The target is Activator of Hsp90 ATPase homologue 1/2-like C-terminal domain-containing protein, from Jiulongibacter sediminis.

Target sequence: MTTEILAEPGKLDFYIKRMFRASLPLVYRTFTEKDLFVKWFMPADAGLTAESMNCREGGSFHLSHSGPGGMKMGFKGVYHEVSPENGIIKTSEFIGLPQKLLPVLEMTTFKQIDEERSEVTIHTICPSVAYRDNMISAGMKPTLDITHFQLQNLLDSLS

Starting minibinder: MMTEEEKKEEEKEERKKTLEYFMAFVKFIIAVLKERKDNPEVKKLIKELEKEYKKLEEEYKKL

All structures and binding outcomes here were computed from predicted complexes, and none was measured.

Aspartate in place of the binder's Glu52 came out as a neutral change in the predictions. On the second helix, the glutamate had hydrogen-bonded to the backbone of the target's Gly69. Aspartate, with the same charge but less reach, rested against neighboring Pro68 instead. The bond seemed dispensable, and the starting design stayed.

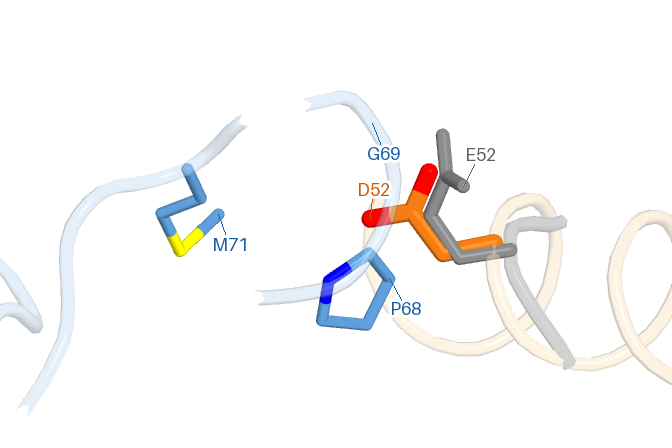
Aspartate in place of Glu52 near the target's Pro68, Gly69 and Met71, with the old side chain gray, the new one orange and target residues blue. Only one of the repeated predictions is pictured each time, with dashes for its possible hydrogen bonds; the discussion ignores those that don't recur across predictions.

Tyrosine in place of Arg36, late in the binder's first helix, was also evaluated, and the predicted effect was neutral. Arginine's hydrogen bond to the backbone of the target's Lys100 gave way to a ring lying against Gln99. Other contacts shifted too, and the binder's Thr18 lost its hydrogen bond to the target's Asp45. Gains and losses may have cancelled, and the mutation was not kept.

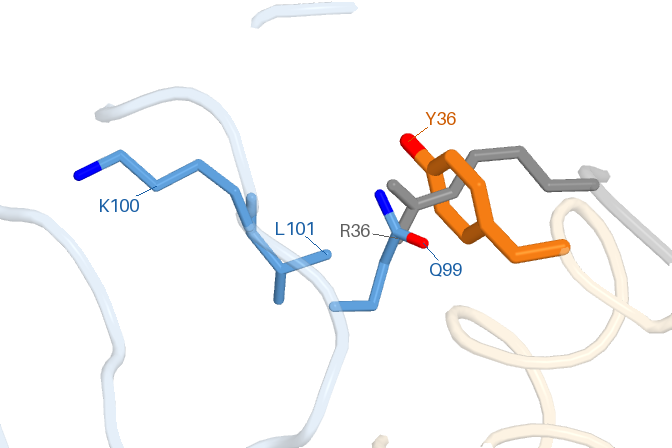
Tyrosine in place of Arg36, with the target's Gln99, Lys100 and Leu101.

Introducing glutamine in place of Arg36 left the predicted affinity about where it was. The amide touched and hydrogen-bonded to the target's Gln99, replacing the bond to Lys100. This loop apparently did not require a positive charge from the binder here, but with nothing gained, arginine stayed.

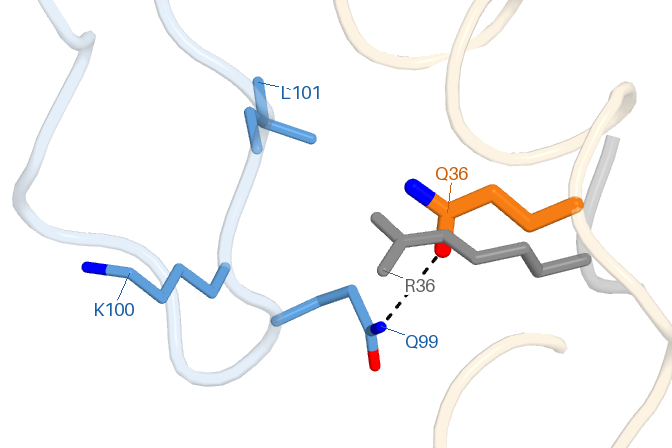
Glutamine in place of Arg36, beside target residues Gln99, Lys100 and Leu101.

For glutamine in place of Phe25, the predicted result was an improvement. From the middle of the binder's first helix, phenylalanine had packed against the target's strand residues His65, Met73 and Phe94. Glutamine gave up Met73, still touched Phe94 and formed a hydrogen bond with His65. The patch looks hydrophobic, but histidine has polar ring nitrogens that a phenyl group cannot pair with as an amide can, which probably explains the gain. This mutant became the best design so far.

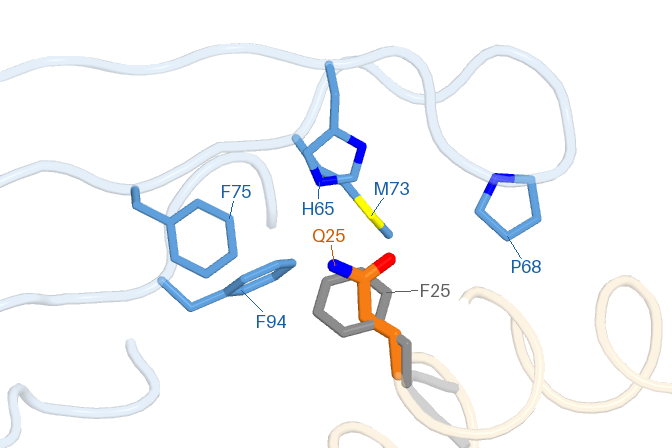
Glutamine in place of Phe25 among the target's His65, Pro68, Met73, Phe75 and Phe94.

Aspartate in place of Glu52 was evaluated on this new background, and the computed call was neutral. Glutamate had both touched the target's Pro68 and bonded to the Gly69 backbone, whereas aspartate only grazed Met71. Losing both at no clear cost suggested that this position contributed little. Glutamate was retained.

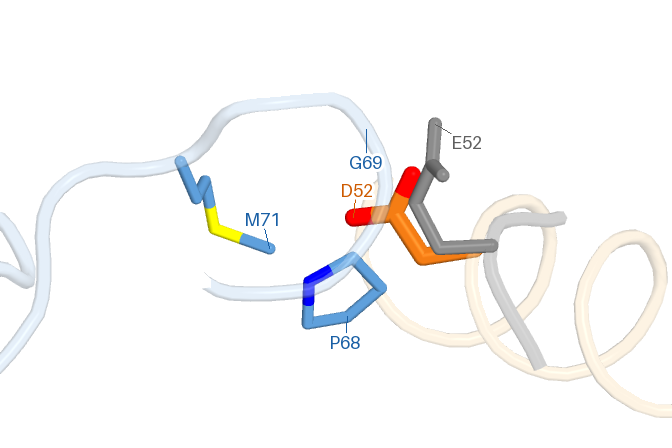
Aspartate in place of Glu52, shown with the target's Pro68, Gly69 and Met71.

Putting alanine in place of Leu56 maintained the predicted affinity. Leucine, one turn further along the binder's second helix, had leaned on the target's Pro68, and alanine made no lasting contact. That hydrophobic contact seemed to matter little, and the best design so far was unchanged.

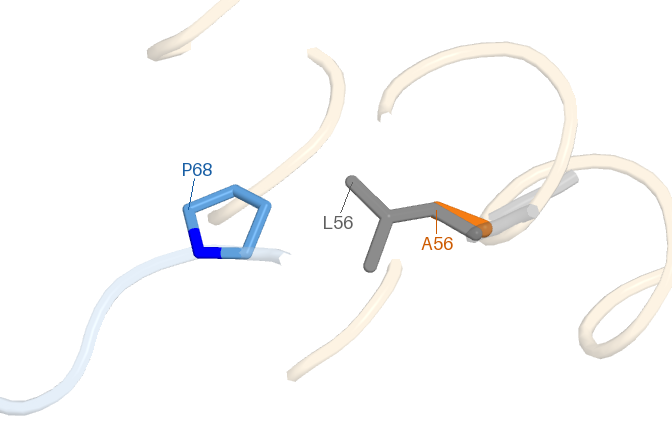
Alanine in place of Leu56, opposite the target's Pro68.

A mutant with arginine in place of Tyr21, threonine in place of Arg36 and phenylalanine in place of Leu56 was a predicted setback. Arg21 kept tyrosine's contacts with the target's Met42, Pro43 and Thr143 but lost Thr147. Thr36 gave up the bond to the target's Lys100 without a steady replacement, while Phe56 met Pro68 as leucine had. A charge in the largely nonpolar site around position 21 could have been costly, as could the lost contact at 36, but the effects could not be separated. All three were dropped.

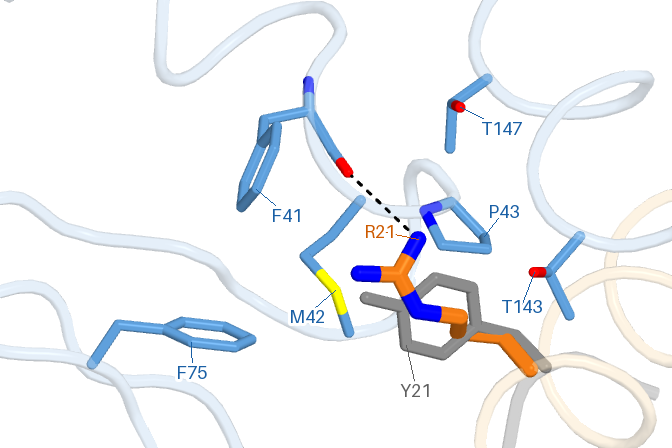
Arginine in place of Tyr21, with the target's Phe41, Met42, Pro43, Phe75, Thr143 and Thr147.

Isoleucine in place of Tyr21 was assessed alone, and the prediction was favorable. This first-helix position still touched the target's Met42, Pro43 and Thr143, and it exchanged Thr147 for Ile146. A compact, branched hydrocarbon plausibly fitted between the target's loop and helix better than a long ring with a hydroxyl. The gain came even though the binder's Val26 and Glu52 stopped packing against the target's Pro68. Ile21 joined Gln25 in the best design so far.

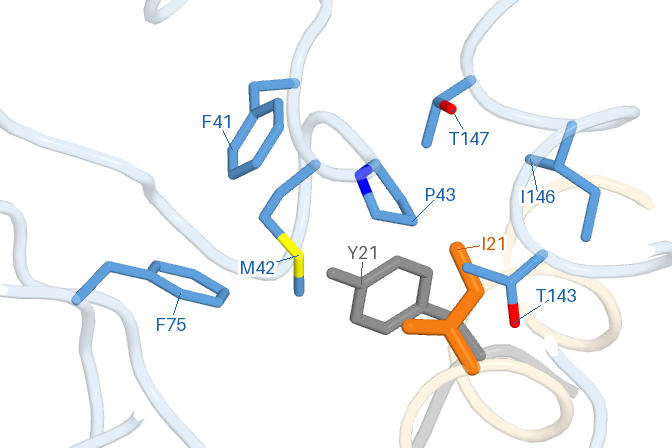
Isoleucine in place of Tyr21, with the target's Phe41, Met42, Pro43, Phe75, Thr143, Ile146 and Thr147.

Introducing asparagine in place of Phe22 lowered the predicted affinity sharply. The ring had extended from the binder's first helix across the target's Ala46, Ser66, Gly67 and Pro68. With asparagine, the complex could not be modelled reliably, so there were no new contacts to interpret. A small polar group may have been unable to cover this surface, and asparagine is also a weak helix former. The mutant was discarded.

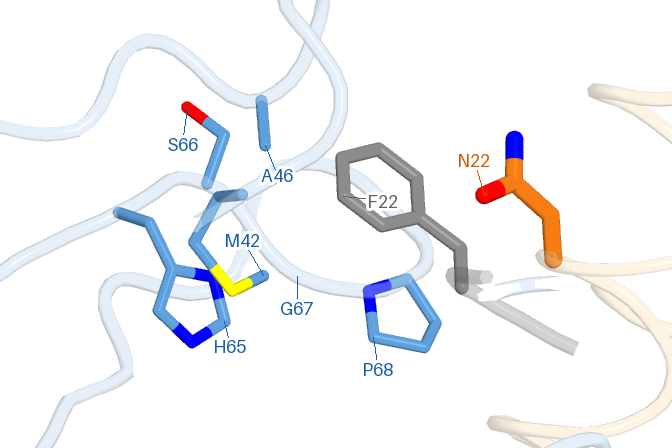
Asparagine in place of Phe22, with the target's Met42, Ala46, His65, Ser66, Gly67 and Pro68.

Leucine in place of Phe22, alanine in place of Ile29 and glycine in place of Ala31 together amounted to a predicted improvement. All three shrank side chains on the first helix. Leu22 kept only the target's Gly67 from the ring's contacts. Ala29 just brushed the target's Leu97 and Leu101, where isoleucine had packed against both and against Phe94. Gly31 replaced alanine's packing on the target's Asn134 with a backbone hydrogen bond to it.

Less bulk may have let the helix settle closer, though no one mutation could be credited. Position 22 evidently did not need a ring in this setting, so asparagine's trouble may have been its polarity or poor helix propensity. All three mutations were carried forward.

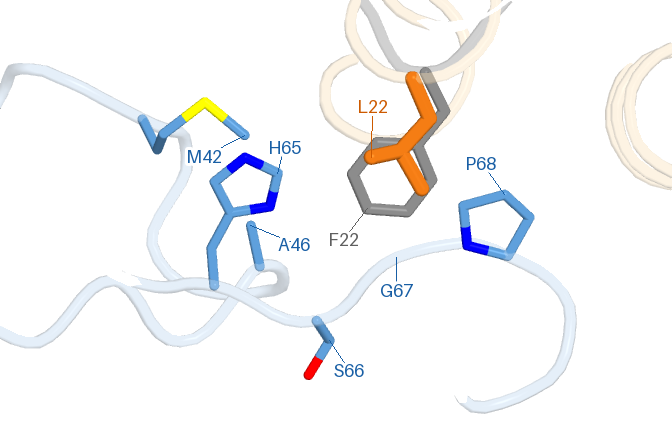
Leucine in place of Phe22, with the target's Met42, Ala46, His65, Ser66, Gly67 and Pro68.

Arginine in place of Leu33 was judged unfavorable for predicted binding. Leucine, on the first helix, had nestled against the target's Gln99 and Leu101, whereas arginine hydrogen-bonded to the backbone of Pro98 and Gln99. Meanwhile, the binder's Arg36 lost its bond to the target's Lys100, and the binder's Val42 came away from Gln99. The new bonds apparently did not make up for the lost nonpolar packing and disturbed neighbors, so leucine stayed.

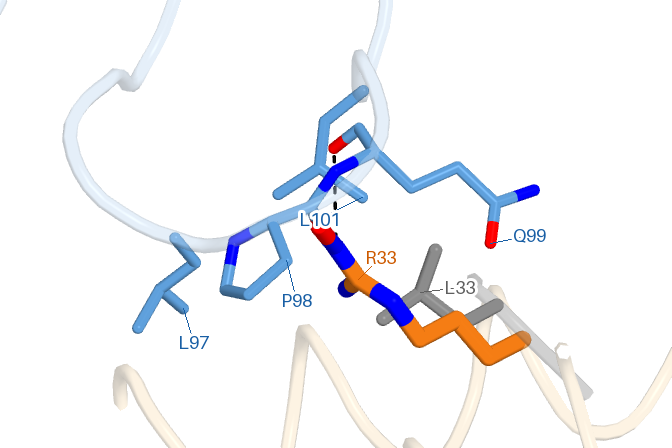
Arginine in place of Leu33, with the target's Leu97, Pro98, Gln99 and Leu101.

Introducing glutamate in place of Asn39 preserved the predicted affinity. This residue sat in the loop between the binder's helices, and neither side chain made steady contact with the target. The added charge presumably faced solvent, and it was not adopted.

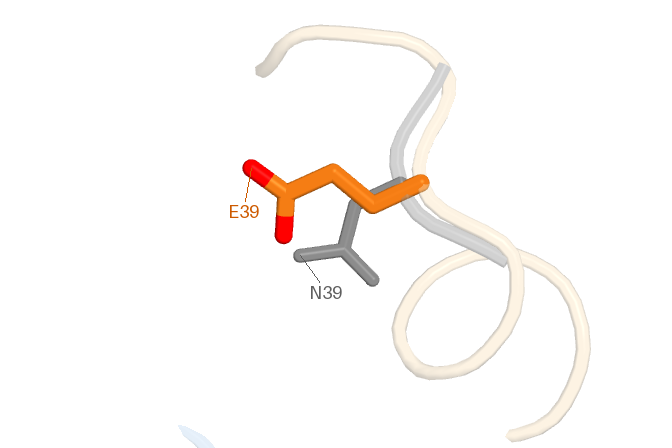
Glutamate in place of Asn39, with no target residue near enough to be drawn.

For phenylalanine in place of Leu33, the predicted change was neutral. The ring kept leucine's contacts with the target's Gln99 and Leu101 and added Leu97, but the binder's Phe28 lost touch with the target's Phe94 and Leu101. Taken with the arginine mutant, this suggested that position 33 suited a hydrophobic side chain, with no reward for extra size. Leucine was kept.

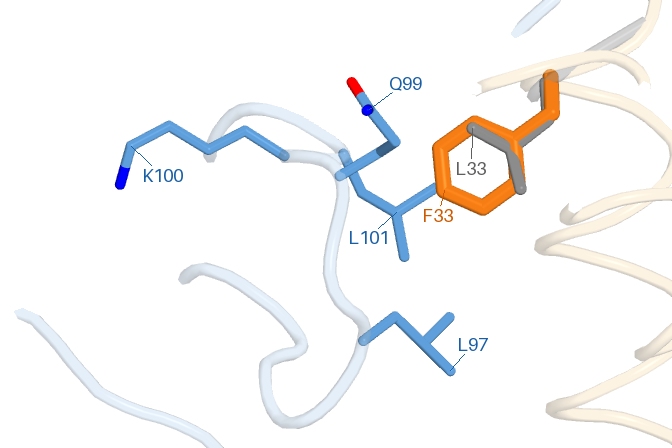
Phenylalanine in place of Leu33, with the target's Leu97, Gln99, Lys100 and Leu101.

Isoleucine in place of Glu14, early in the binder's first helix, was evaluated as neutral for predicted binding. Glutamate's hydrogen bond to the backbone of the target's Ala44 was replaced by packing against Asp45, while the binder's Arg15 stopped packing on that aspartate. It looked like an even trade, and glutamate remained.

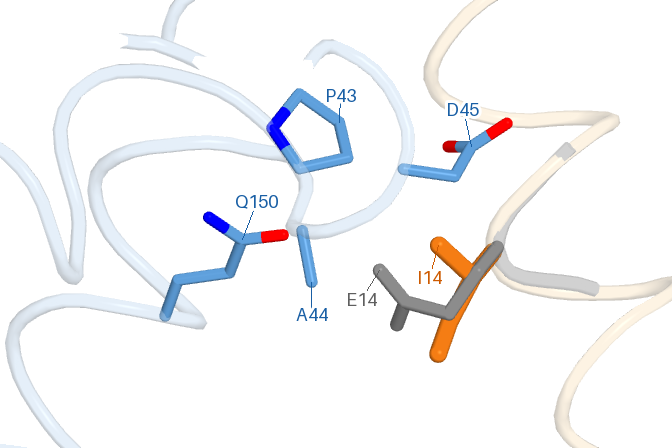
Isoleucine in place of Glu14, with the target's Pro43, Ala44, Asp45 and Gln150.

Placing aspartate where the binder had Lys17 kept the predicted affinity much the same. Both side chains lay against the target's Pro43 and Ile146. Neither of those is charged, which may be why reversing the charge at this first-helix position mattered so little. The best design so far stood.

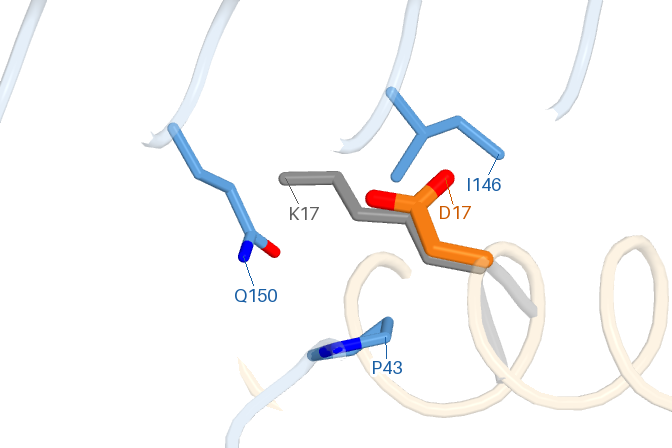
Aspartate in place of Lys17, with the target's Pro43, Ile146 and Gln150.

The combination of tryptophan in place of Arg36, alanine in place of Leu45 and lysine in place of Leu56 was a setback in the predictions. Trp36 traded the bond to the target's Lys100 for packing on Gln99 and Leu101, and the binder's Leu33 lost its own contact with Leu101. On the second helix, Ala45 kept the target's Pro98 but lost Gln99, and Lys56 only skimmed Pro68, which leucine had packed against. Single mutations at 36 and 56 had been tolerated, making position 45 a suspect, but tryptophan's bulk or lysine's charge could also have been responsible. None was kept.

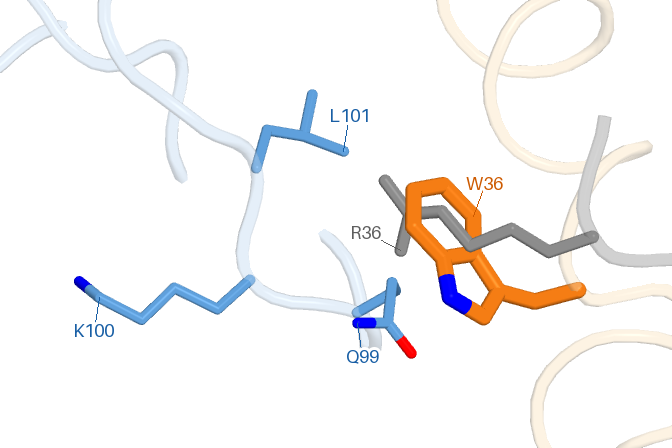
Tryptophan in place of Arg36, with the target's Gln99, Lys100 and Leu101.

The best design overall carried Ile21, Leu22, Gln25, Ala29 and Gly31. Its interface was modelled with confidence, and it was predicted to bind far better than the starting design.

Final sequence: MMTEEEKKEEEKEERKKTLEILMAQVKFAIGVLKERKDNPEVKKLIKELEKEYKKLEEEYKKL

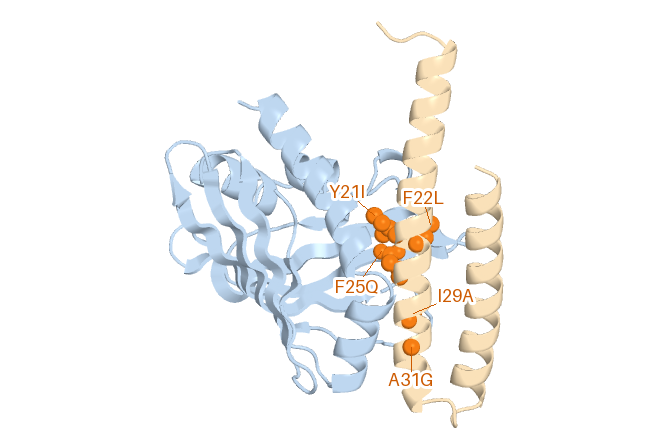
The whole final complex, with the target pale blue, the binder pale orange and side chains that differ from the start as orange spheres.

For this target, the predictions favored an interface carried mainly by the binder's first helix. They favored a compact hydrophobe at 21 against the target's Met42, Pro43, Thr143 and Ile146, and an amide at 25 to pair with the target's His65. Nonpolar side chains suited 22, by the target's Gly67, and 33, by its Gln99 and Leu101. Small residues at 29 and 31 were favored as a set with Leu22.

The binder's Arg15 and Thr18 engaged the target's Asp45, and its Phe28 packed against the target's Phe94, Leu101, Tyr131, Asn134 and Met135, though these three were never mutated. Binder positions 14, 17, 36, 39, 52 and 56 tolerated the single mutations tried without any predicted gain. The predictions argued most strongly against asparagine at 22, plainly against arginine at 33, and only tentatively against a charge at 21 or trimming Leu45.